# Mutations at the interface of an antibody Fv and a bacterial SprT-like domain-containing protein

The starting design is an antibody Fv whose heavy chain (HC) and light chain (LC) sit across helices and neighbouring loops of its target, a bacterial SprT-like domain-containing protein. All structures and binding effects described here are computed, not measured.

Target sequence: MQVRMLGKRWRLRFVLNLGANRGDCDAPDRRAKEIRVAAGLRGEERLEVLIHELVHAAGWHIDESFVERFAADAARVLWRLGYRDARRSAKERR

Starting design: VH: EVQLVESGGGLVQPGGSLRLSCAASGYTFLIDYIHWVRQAPGKGLEWVARVFPLNGETSYNQKFKGRFTLSVDNSKNTAYLQMNSLRAEDTAVYYCARGALAWWGQGTLVTVSS VL: DIQMTQSPSSLSASVGDRVTITCRSSQSIQNKFGRNLLHWYQQKPGKAPKLLIYTASRLESGVPSRFSGSGSGTDFTLTISSLQPEDFATYFCSQSLSTPNTFGQGTKVEIK

Co-folded model of the target and the binder:
């Protein structure tokens, strides 16, 4: 899936094997750069990890304390408002 | 481009006070930490404090026993380090740095001497 | 506080040599996302530190490719694959997992 962060393009992937990492983001100066999220993550945690990597894509050297706190807070707000991945929500109801 | 410019260093007597400034530009000041790190002559690096400009939240190295206060003026994109009850061992170059310490200013020298 | 211990404290090497500097933390500096919050800096006399390696292994833009970083958890390595005359400097590691942020004592690299 192609995404834009502040005018730059990334390939966003949900990958089955990311080793010890729950998410990963290439440096913004790479040509074929990716944002990767562990496919096994679910619920609010999946949302939190996705937001965490999106913030790194947008602000590569932003302090990790900020990125962690923002991702946790943003995921919590969106989750409490009922935002869900539509494909996973449909699967989870079955 | 990111720029951090320290100022306010100088010679001060023991027991005195000094306020350092860090003027920041080229990034979104509110959403990233500003740190102060010092280096005594011929010595290693020592982290002093950080502030999150958006909410003013601070963390301090306990070594300084509340003698140093870090604050921000968000209208000027500037962080301040107020140093009180200065001692000879506080003599150092004081750097401000942003985020994960990726960008550093040029440093400002503080000399505490009789 | 997380203590950072570098080895060696100093070294002397010839142009073209492979140089390895180690940094060990007193506890894991890997965060809950799997990032190792370990950074490497180069400092030349009278200058501010310059970031070389971000999060253990990511080379900063404009840093020569002879520099590389590796390691995870508590054990980390900075490698200079072929030492050049301009690499005379002191190298520091740091951790940013928790406050106070802490630095290794430094490794002085001398070219002979």
């Amino acid at each position: 899936m192609q995404v834009r962060m502040l005018g730059k393009r990334w390939r966003l992937r949900f990958v089955l094997n990311l080793g010890a990492n729950r998410g990963d983001c290439d440096a913004p100066d790479r040509r074929a750069k990716e944002i990767r999220v562990a496919a096994g993550l679910r619920g609010e945690e999946r949302l939190e990890v996705l937001i965490h990597e999106l913030v790194h894509a947008a602000g590569w050297h932003i302090d990790e304390s900020f990125v962690e706190r923002f991702a946790a807070d943003a995921a919590r707000v969106l989750w409490r408002l009922g935002y869900r991945d539509a494909r996973r929500s449909a699967k989870e109801r079955r | 481009e990111v720029q951090l410019v320290e100022s306010g260093g100088g010679l001060v007597q023991p027991g005195g006070s000094l306020r350092l400034s860090c003027a920041a530009s080229g990034y979104t000041f509110l959403i990233d930490y500003i740190h102060w790190v010092r280096q005594a002559p011929g010595k290693g690096l020592e982290w002093v404090a950080r502030v999150f400009p958006l909410n003013g939240e601070t963390s301090y190295n306990q070594k300084f026993k509340g003698r140093f206060t870090l604050s921000v003026d968000n209208s000027k994109n500037t962080a301040y380090l107020q140093m009180n009850s200065l001692r000879a061992e506080d003599t150092a170059v004081y750097y401000c740095a942003r985020g994960a310490l990726a960008w550093w200013g040029q440093g400002t020298l503080v000399t505490v001497s009789s | 506080d997380i203590q950072m211990t570098q080895s060696p404290s100093s070294l002397s090497a010839s142009v073209g040599d492979r140089v390895t500097i180690t940094c060990r933390s007193s506890q894991s500096i890997q965060n809950k996302f799997g990032r190792n919050l370990l950074h490497w800096y180069q400092q030349k006399p009278g200058k501010a530190p310059k970031l070389l390696i971000y999060t253990a292994s990511r080379l900063e833009s404009g840093v020569p490719s002879r520099f590389s970083g590796s390691g995870s958890g508590t054990d980390f390595t900075l490698t200079i694959s072929s030492l050049q005359p301009e690499d005379f400097a002191t190298y520091f590691c740091s951790q940013s997992l928790s406050t106070p942020n802490t630095f290794g004592q430094g490794t002085k690299v001398e070219i002979k």

Residues are numbered sequentially along each chain, not by an antibody scheme. Binder residues carry the prefix HC or LC, and unprefixed residues belong to the target.

The HC loops meet the target from H61 to R69, with hydrogen bonds to D63 and S65 and packing against F66. LC CDR-L1 reaches R22 and a largely acidic helical surface that includes E48, E53, E64 and E68. CDR-L2 and the adjacent framework lie against D24, C25, W60 and H61. Each variant is made from, and compared with, the best design so far, called the parent.

## 1. HC F52L

HC F52L, in CDR-H2, is predicted to be neutral for binding. Phenylalanine rests against the target's helical F66, and leucine does the same, suggesting that this hydrophobic contact does not require an aromatic ring. The parent is retained.

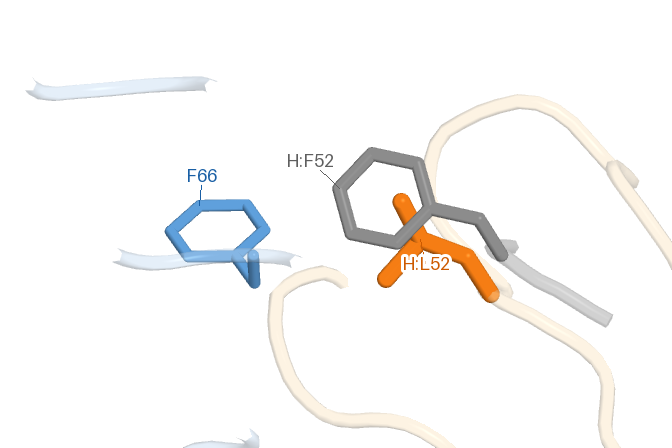
HC F52L beside target F66, with the old side chain in gray, the new one in orange and the target residue in blue. Here and below, any dashes link polar atoms that lie close in one sampled model; only those that persist from model to model count as bonds in the text.

## 2. HC G99K

Under HC G99K, predicted affinity holds steady. This CDR-H3 glycine only grazes H61 and D63, whereas lysine packs against H61. Meanwhile, HC D32 loses its contacts with I62 and the D63 backbone, and HC Y33 loses its hydrogen bond to R69. The gain and losses may offset each other, and the mutation is not kept.

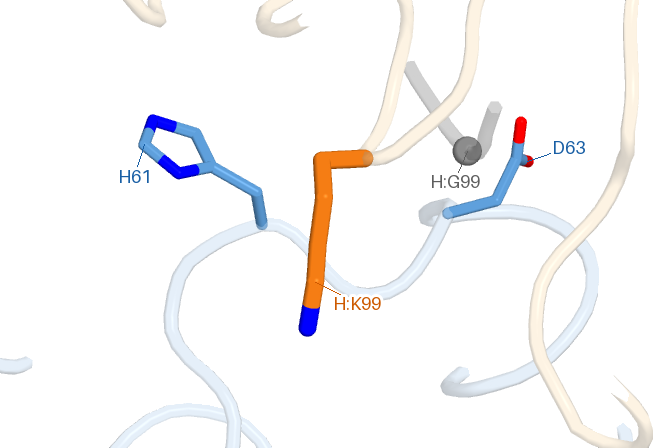
HC G99K with target H61 and D63.

## 3. LC Y54F

LC Y54F is expected to leave the binder neither tighter nor looser than the parent. The framework tyrosine lies against W60 and H61 and hydrogen-bonds to the W60 backbone. Phenylalanine preserves the packing but lacks the hydroxyl for that bond, and the bond from HC Y33 to R69 also disappears. The hydroxyl appears dispensable, but with no gain the parent stands.

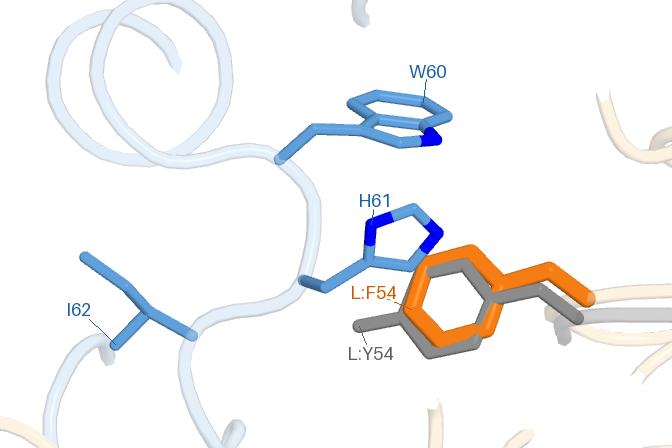
LC Y54F with target W60, H61 and I62.

## 4. LC K32D

As modelled, LC K32D is a large loss for binding. The CDR-L1 lysine forms a salt bridge with E48, while its backbone hydrogen-bonds to R22. The variant cannot be placed reliably on the target, so its contacts are unknown. A plausible cause is the charge reversal, which would turn attraction to E48 into repulsion. Lysine is retained.

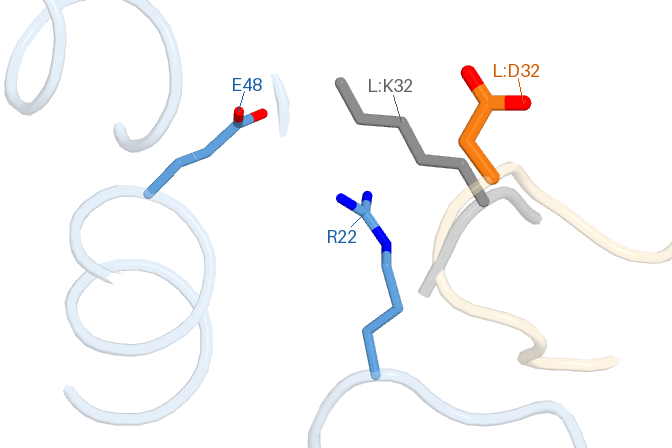
LC K32D with target R22 and E48.

## 5. LC S96E

Under LC S96E, computed affinity goes up. The CDR-L3 serine has no persistent contact with the target, but the longer glutamate reaches E64, packing against it and hydrogen-bonding to its backbone. The added reach may help, although it also brings a negative charge close to D63, and HC Y33 no longer rests on S65. LC S96E is carried forward.

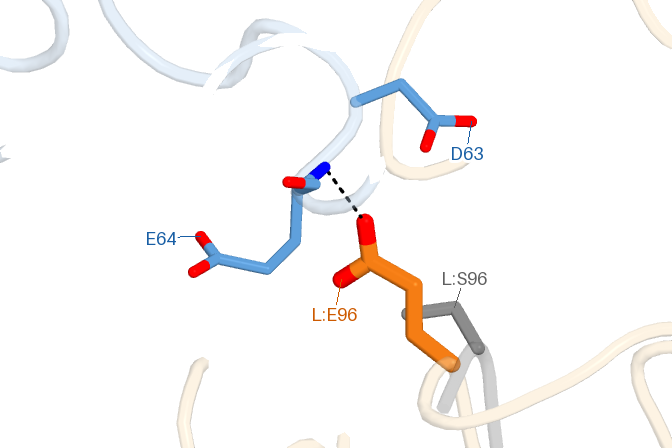
LC S96E with target D63 and E64.

## 6. HC D32Y

HC D32Y is predicted to make the binder tighter than its parent. The CDR-H1 aspartate touches I62 and hydrogen-bonds to the D63 backbone. Tyrosine lies against both H61 and I62 and bonds to the W60 backbone instead. Nearby, the HC Y33 backbone gains a hydrogen bond to D63, while HC R50 loses a salt bridge that it makes to D63 in the parent.

An uncharged, largely hydrophobic side chain plausibly suits a site beside I62 and the acidic D63 better than a carboxylate does. HC D32Y joins LC S96E in the parent.

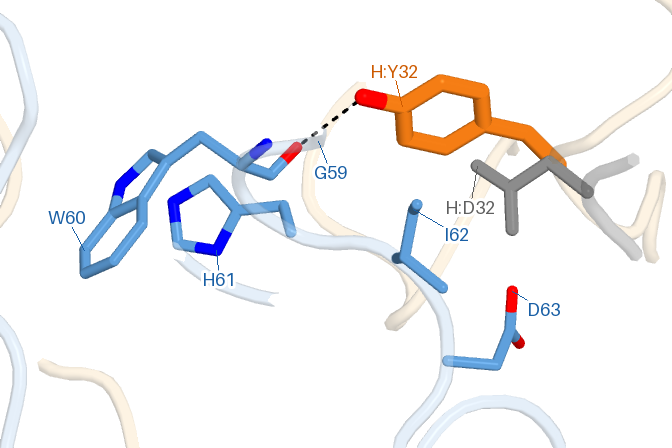
HC D32Y with the target loop from G59 to D63.

## 7. LC F33H

The prediction for LC F33H is a loss for binding. This CDR-L1 phenylalanine nestles against the helical residues E48, V49, H52 and E68. Histidine keeps the main-chain hydrogen bond with R22 but leaves that patch to lean on R22 itself. HC W103 also loses its packing with H61, as does LC R35 with H52 and H56. The smaller, more polar ring probably fills the helical site less well, and phenylalanine stays.

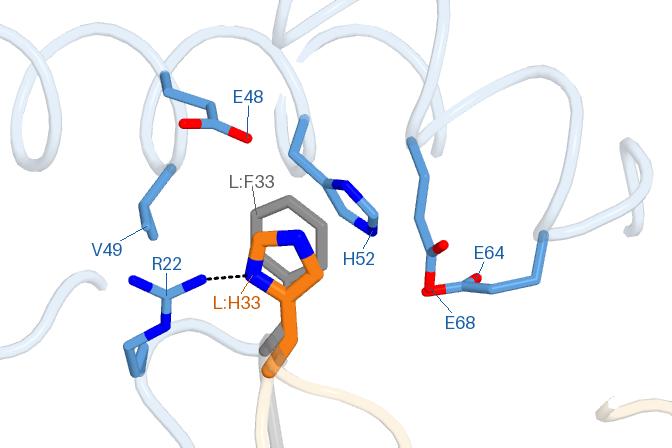
LC F33H with target R22, E48, V49, H52, E64 and E68.

## 8. LC E96D

Under LC E96D, modelled affinity is essentially unchanged. The shorter aspartate makes no lasting target contact, giving up both the hydrogen bond to the E64 backbone and the unfavourable approach to D63. These effects may cancel. However, serine also lacks such contact and fares worse than glutamate, so the contacts do not fully explain the benefit of LC S96E. The parent keeps glutamate.

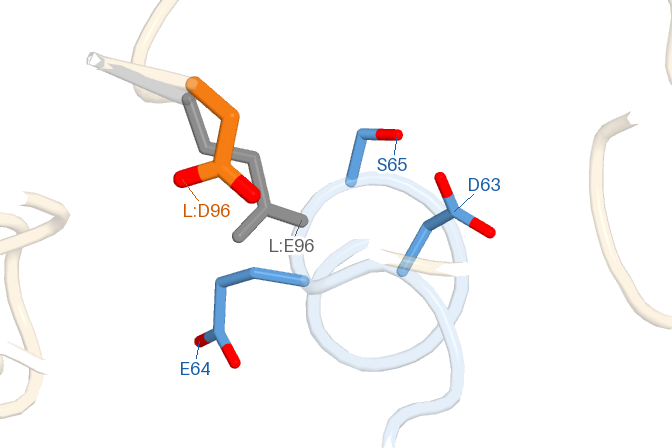
LC E96D with target D63, E64 and S65.

## 9. HC H35L

HC H35L is expected to give a looser binder than the parent. The CDR-H1 histidine hydrogen-bonds to D63, whereas leucine has no polar side-chain group and only brushes that residue. LC R35 also loses its packing against H56. Depriving D63 of a hydrogen-bond partner is the likely cost, and the mutation is dropped.

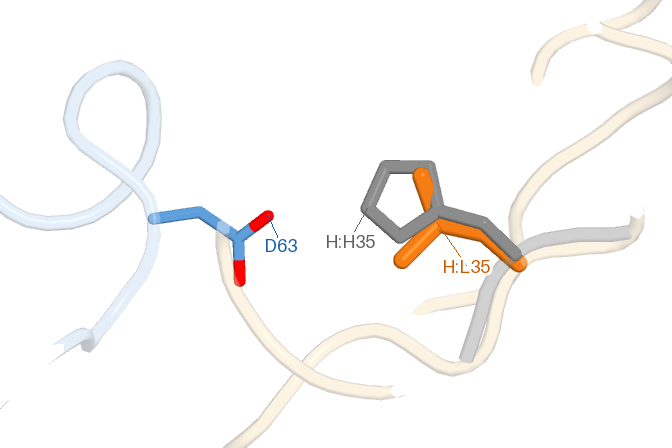
HC H35L with target D63.

## 10. LC Y54T

By the calculation, LC Y54T makes little difference to binding. In the current parent, tyrosine lies against W60 and H61 without its earlier hydrogen bond. Threonine scarcely reaches H61, and LC R35 comes away from H56, but LC R58 gains packing against W60, which may compensate. Neither the ring nor its hydroxyl seems essential here. The parent is unchanged.

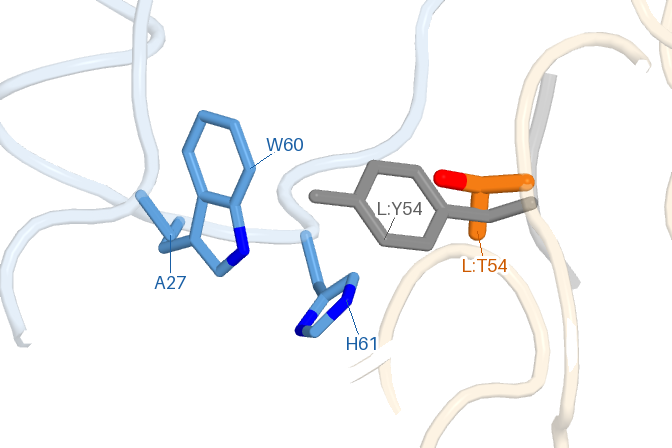
LC Y54T with target A27, W60 and H61.

## 11. HC G99N

Under HC G99N, predicted affinity goes down. Asparagine packs against H61, which glycine hardly reaches. The HC A100 backbone gains a hydrogen bond to D63, and LC R58 settles against W60. In exchange, HC Y32 loses its hold on H61 and the W60 backbone, and HC Y33 loses its backbone bond to D63.

Size alone is an unlikely explanation, since the larger lysine is tolerated in the starting design. Both substitutions disturb CDR-H1 contacts, which may cost more now that HC Y32 is present. Glycine is retained.

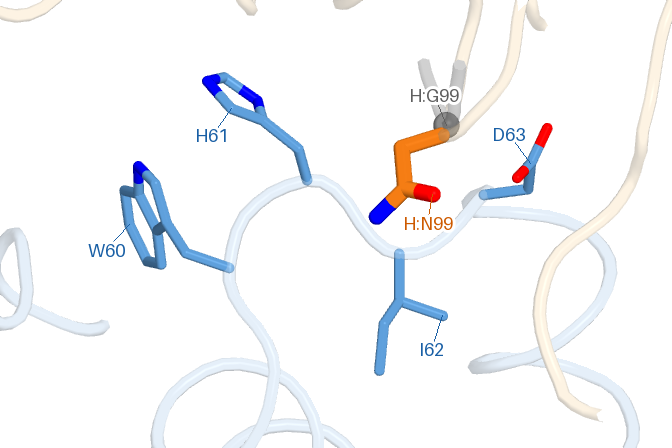
HC G99N with target W60, H61, I62 and D63.

## 12. HC Y32L

HC Y32L is modelled to bind about as tightly as the parent. Leucine stays against I62 but gives up tyrosine's contacts with H61 and the W60 backbone. Elsewhere, LC R58 gains packing with W60, and LC R35 loses it with H52. The benefit of HC D32Y may therefore owe more to replacing a charge with a hydrophobic group than to tyrosine's hydrogen bond. Tyrosine remains in the parent.

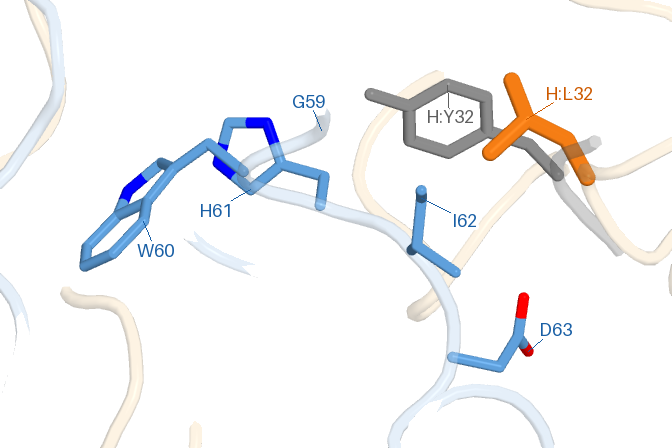
HC Y32L with the target loop from G59 to D63.

## 13. HC F52L

On the parent carrying LC S96E and HC D32Y, HC F52L is a predicted gain for binding. Leucine again takes over phenylalanine's contact with F66, but now HC I31 also packs against F66, and LC R58 against W60.

The smaller side chain may let CDR-H1 close in on F66. Because the same mutation is neutral in the starting design, its benefit appears to depend on one or both of the earlier changes. HC F52L is carried forward.

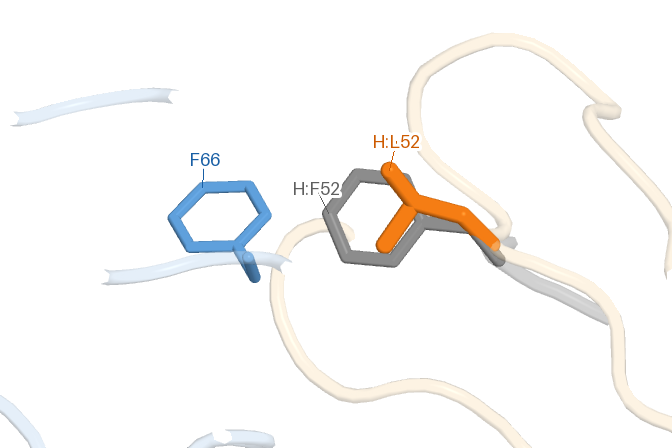
HC F52L with target F66.

## 14. LC G34Y

Under LC G34Y, computed affinity falls. The CDR-L1 glycine skims A20 and N21. Tyrosine packs against A20, and LC N31 gains packing with E68. However, LC R35 comes away from H56, and LC R58 loses both its W60 contact and its hydrogen bond to the C25 backbone. The bulky ring, or the loss of glycine's backbone freedom, may shift how the LC sits. The mutation is not kept.

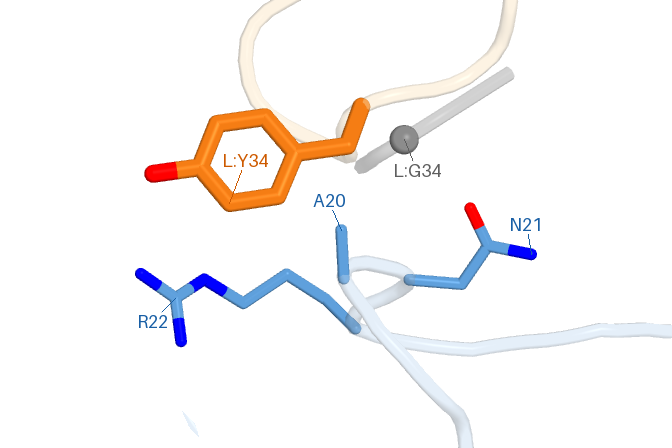
LC G34Y with target A20, N21 and R22.

## 15. LC R35D

LC R35D is predicted to loosen binding relative to the parent. The CDR-L1 arginine lies against H56 and, in this parent, forms a salt bridge with E64. Aspartate loses both interactions and, although it hydrogen-bonds to N21, places a negative charge near E64. The new bond probably cannot repay the switch from attraction to repulsion. Arginine is retained.

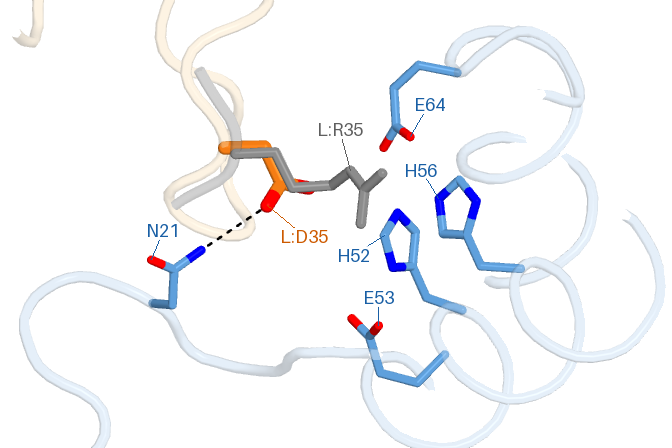
LC R35D with target N21, H52, E53, H56 and E64.

## The final design and the target's preferences

The best design overall is variant 13, which combines HC D32Y, HC F52L and LC S96E. Its interface is modelled with confidence, and its predicted binding is far better than that of the starting design.

Final design: VH: EVQLVESGGGLVQPGGSLRLSCAASGYTFLIYYIHWVRQAPGKGLEWVARVLPLNGETSYNQKFKGRFTLSVDNSKNTAYLQMNSLRAEDTAVYYCARGALAWWGQGTLVTVSS VL: DIQMTQSPSSLSASVGDRVTITCRSSQSIQNKFGRNLLHWYQQKPGKAPKLLIYTASRLESGVPSRFSGSGSGTDFTLTISSLQPEDFATYFCSQELSTPNTFGQGTKVEIK

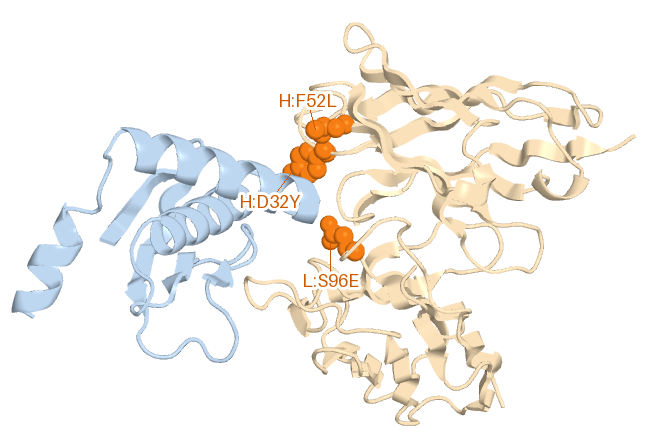
The final complex, with the target in pale blue, the binder in pale orange and the side chains that differ from the start as orange spheres.

On the acidic helical surface, the predictions favour a CDR-L1 that pairs positive charge with a hydrophobic ring. LC K32 and LC R35 meet E48 and E64, LC F33 covers the patch around V49 and H52, and glycine is preferred to tyrosine at LC 34.

Along the stretch from W60 to F66, they favour tyrosine or leucine at HC 32 against I62, a hydrogen-bonding histidine at HC 35 for D63, and glycine at HC 99. An acidic residue serves well at LC 96, for reasons the contacts leave unclear. With HC Y32 and LC E96 in place, leucine is preferred to phenylalanine at HC 52 beside F66. LC 54 is permissive, accepting phenylalanine or threonine.

The changes to avoid, on these predictions, are charge reversals in CDR-L1, a polar ring at LC 33, a nonpolar residue at HC 35, and replacements of the loop glycines that win a local contact at the expense of established ones.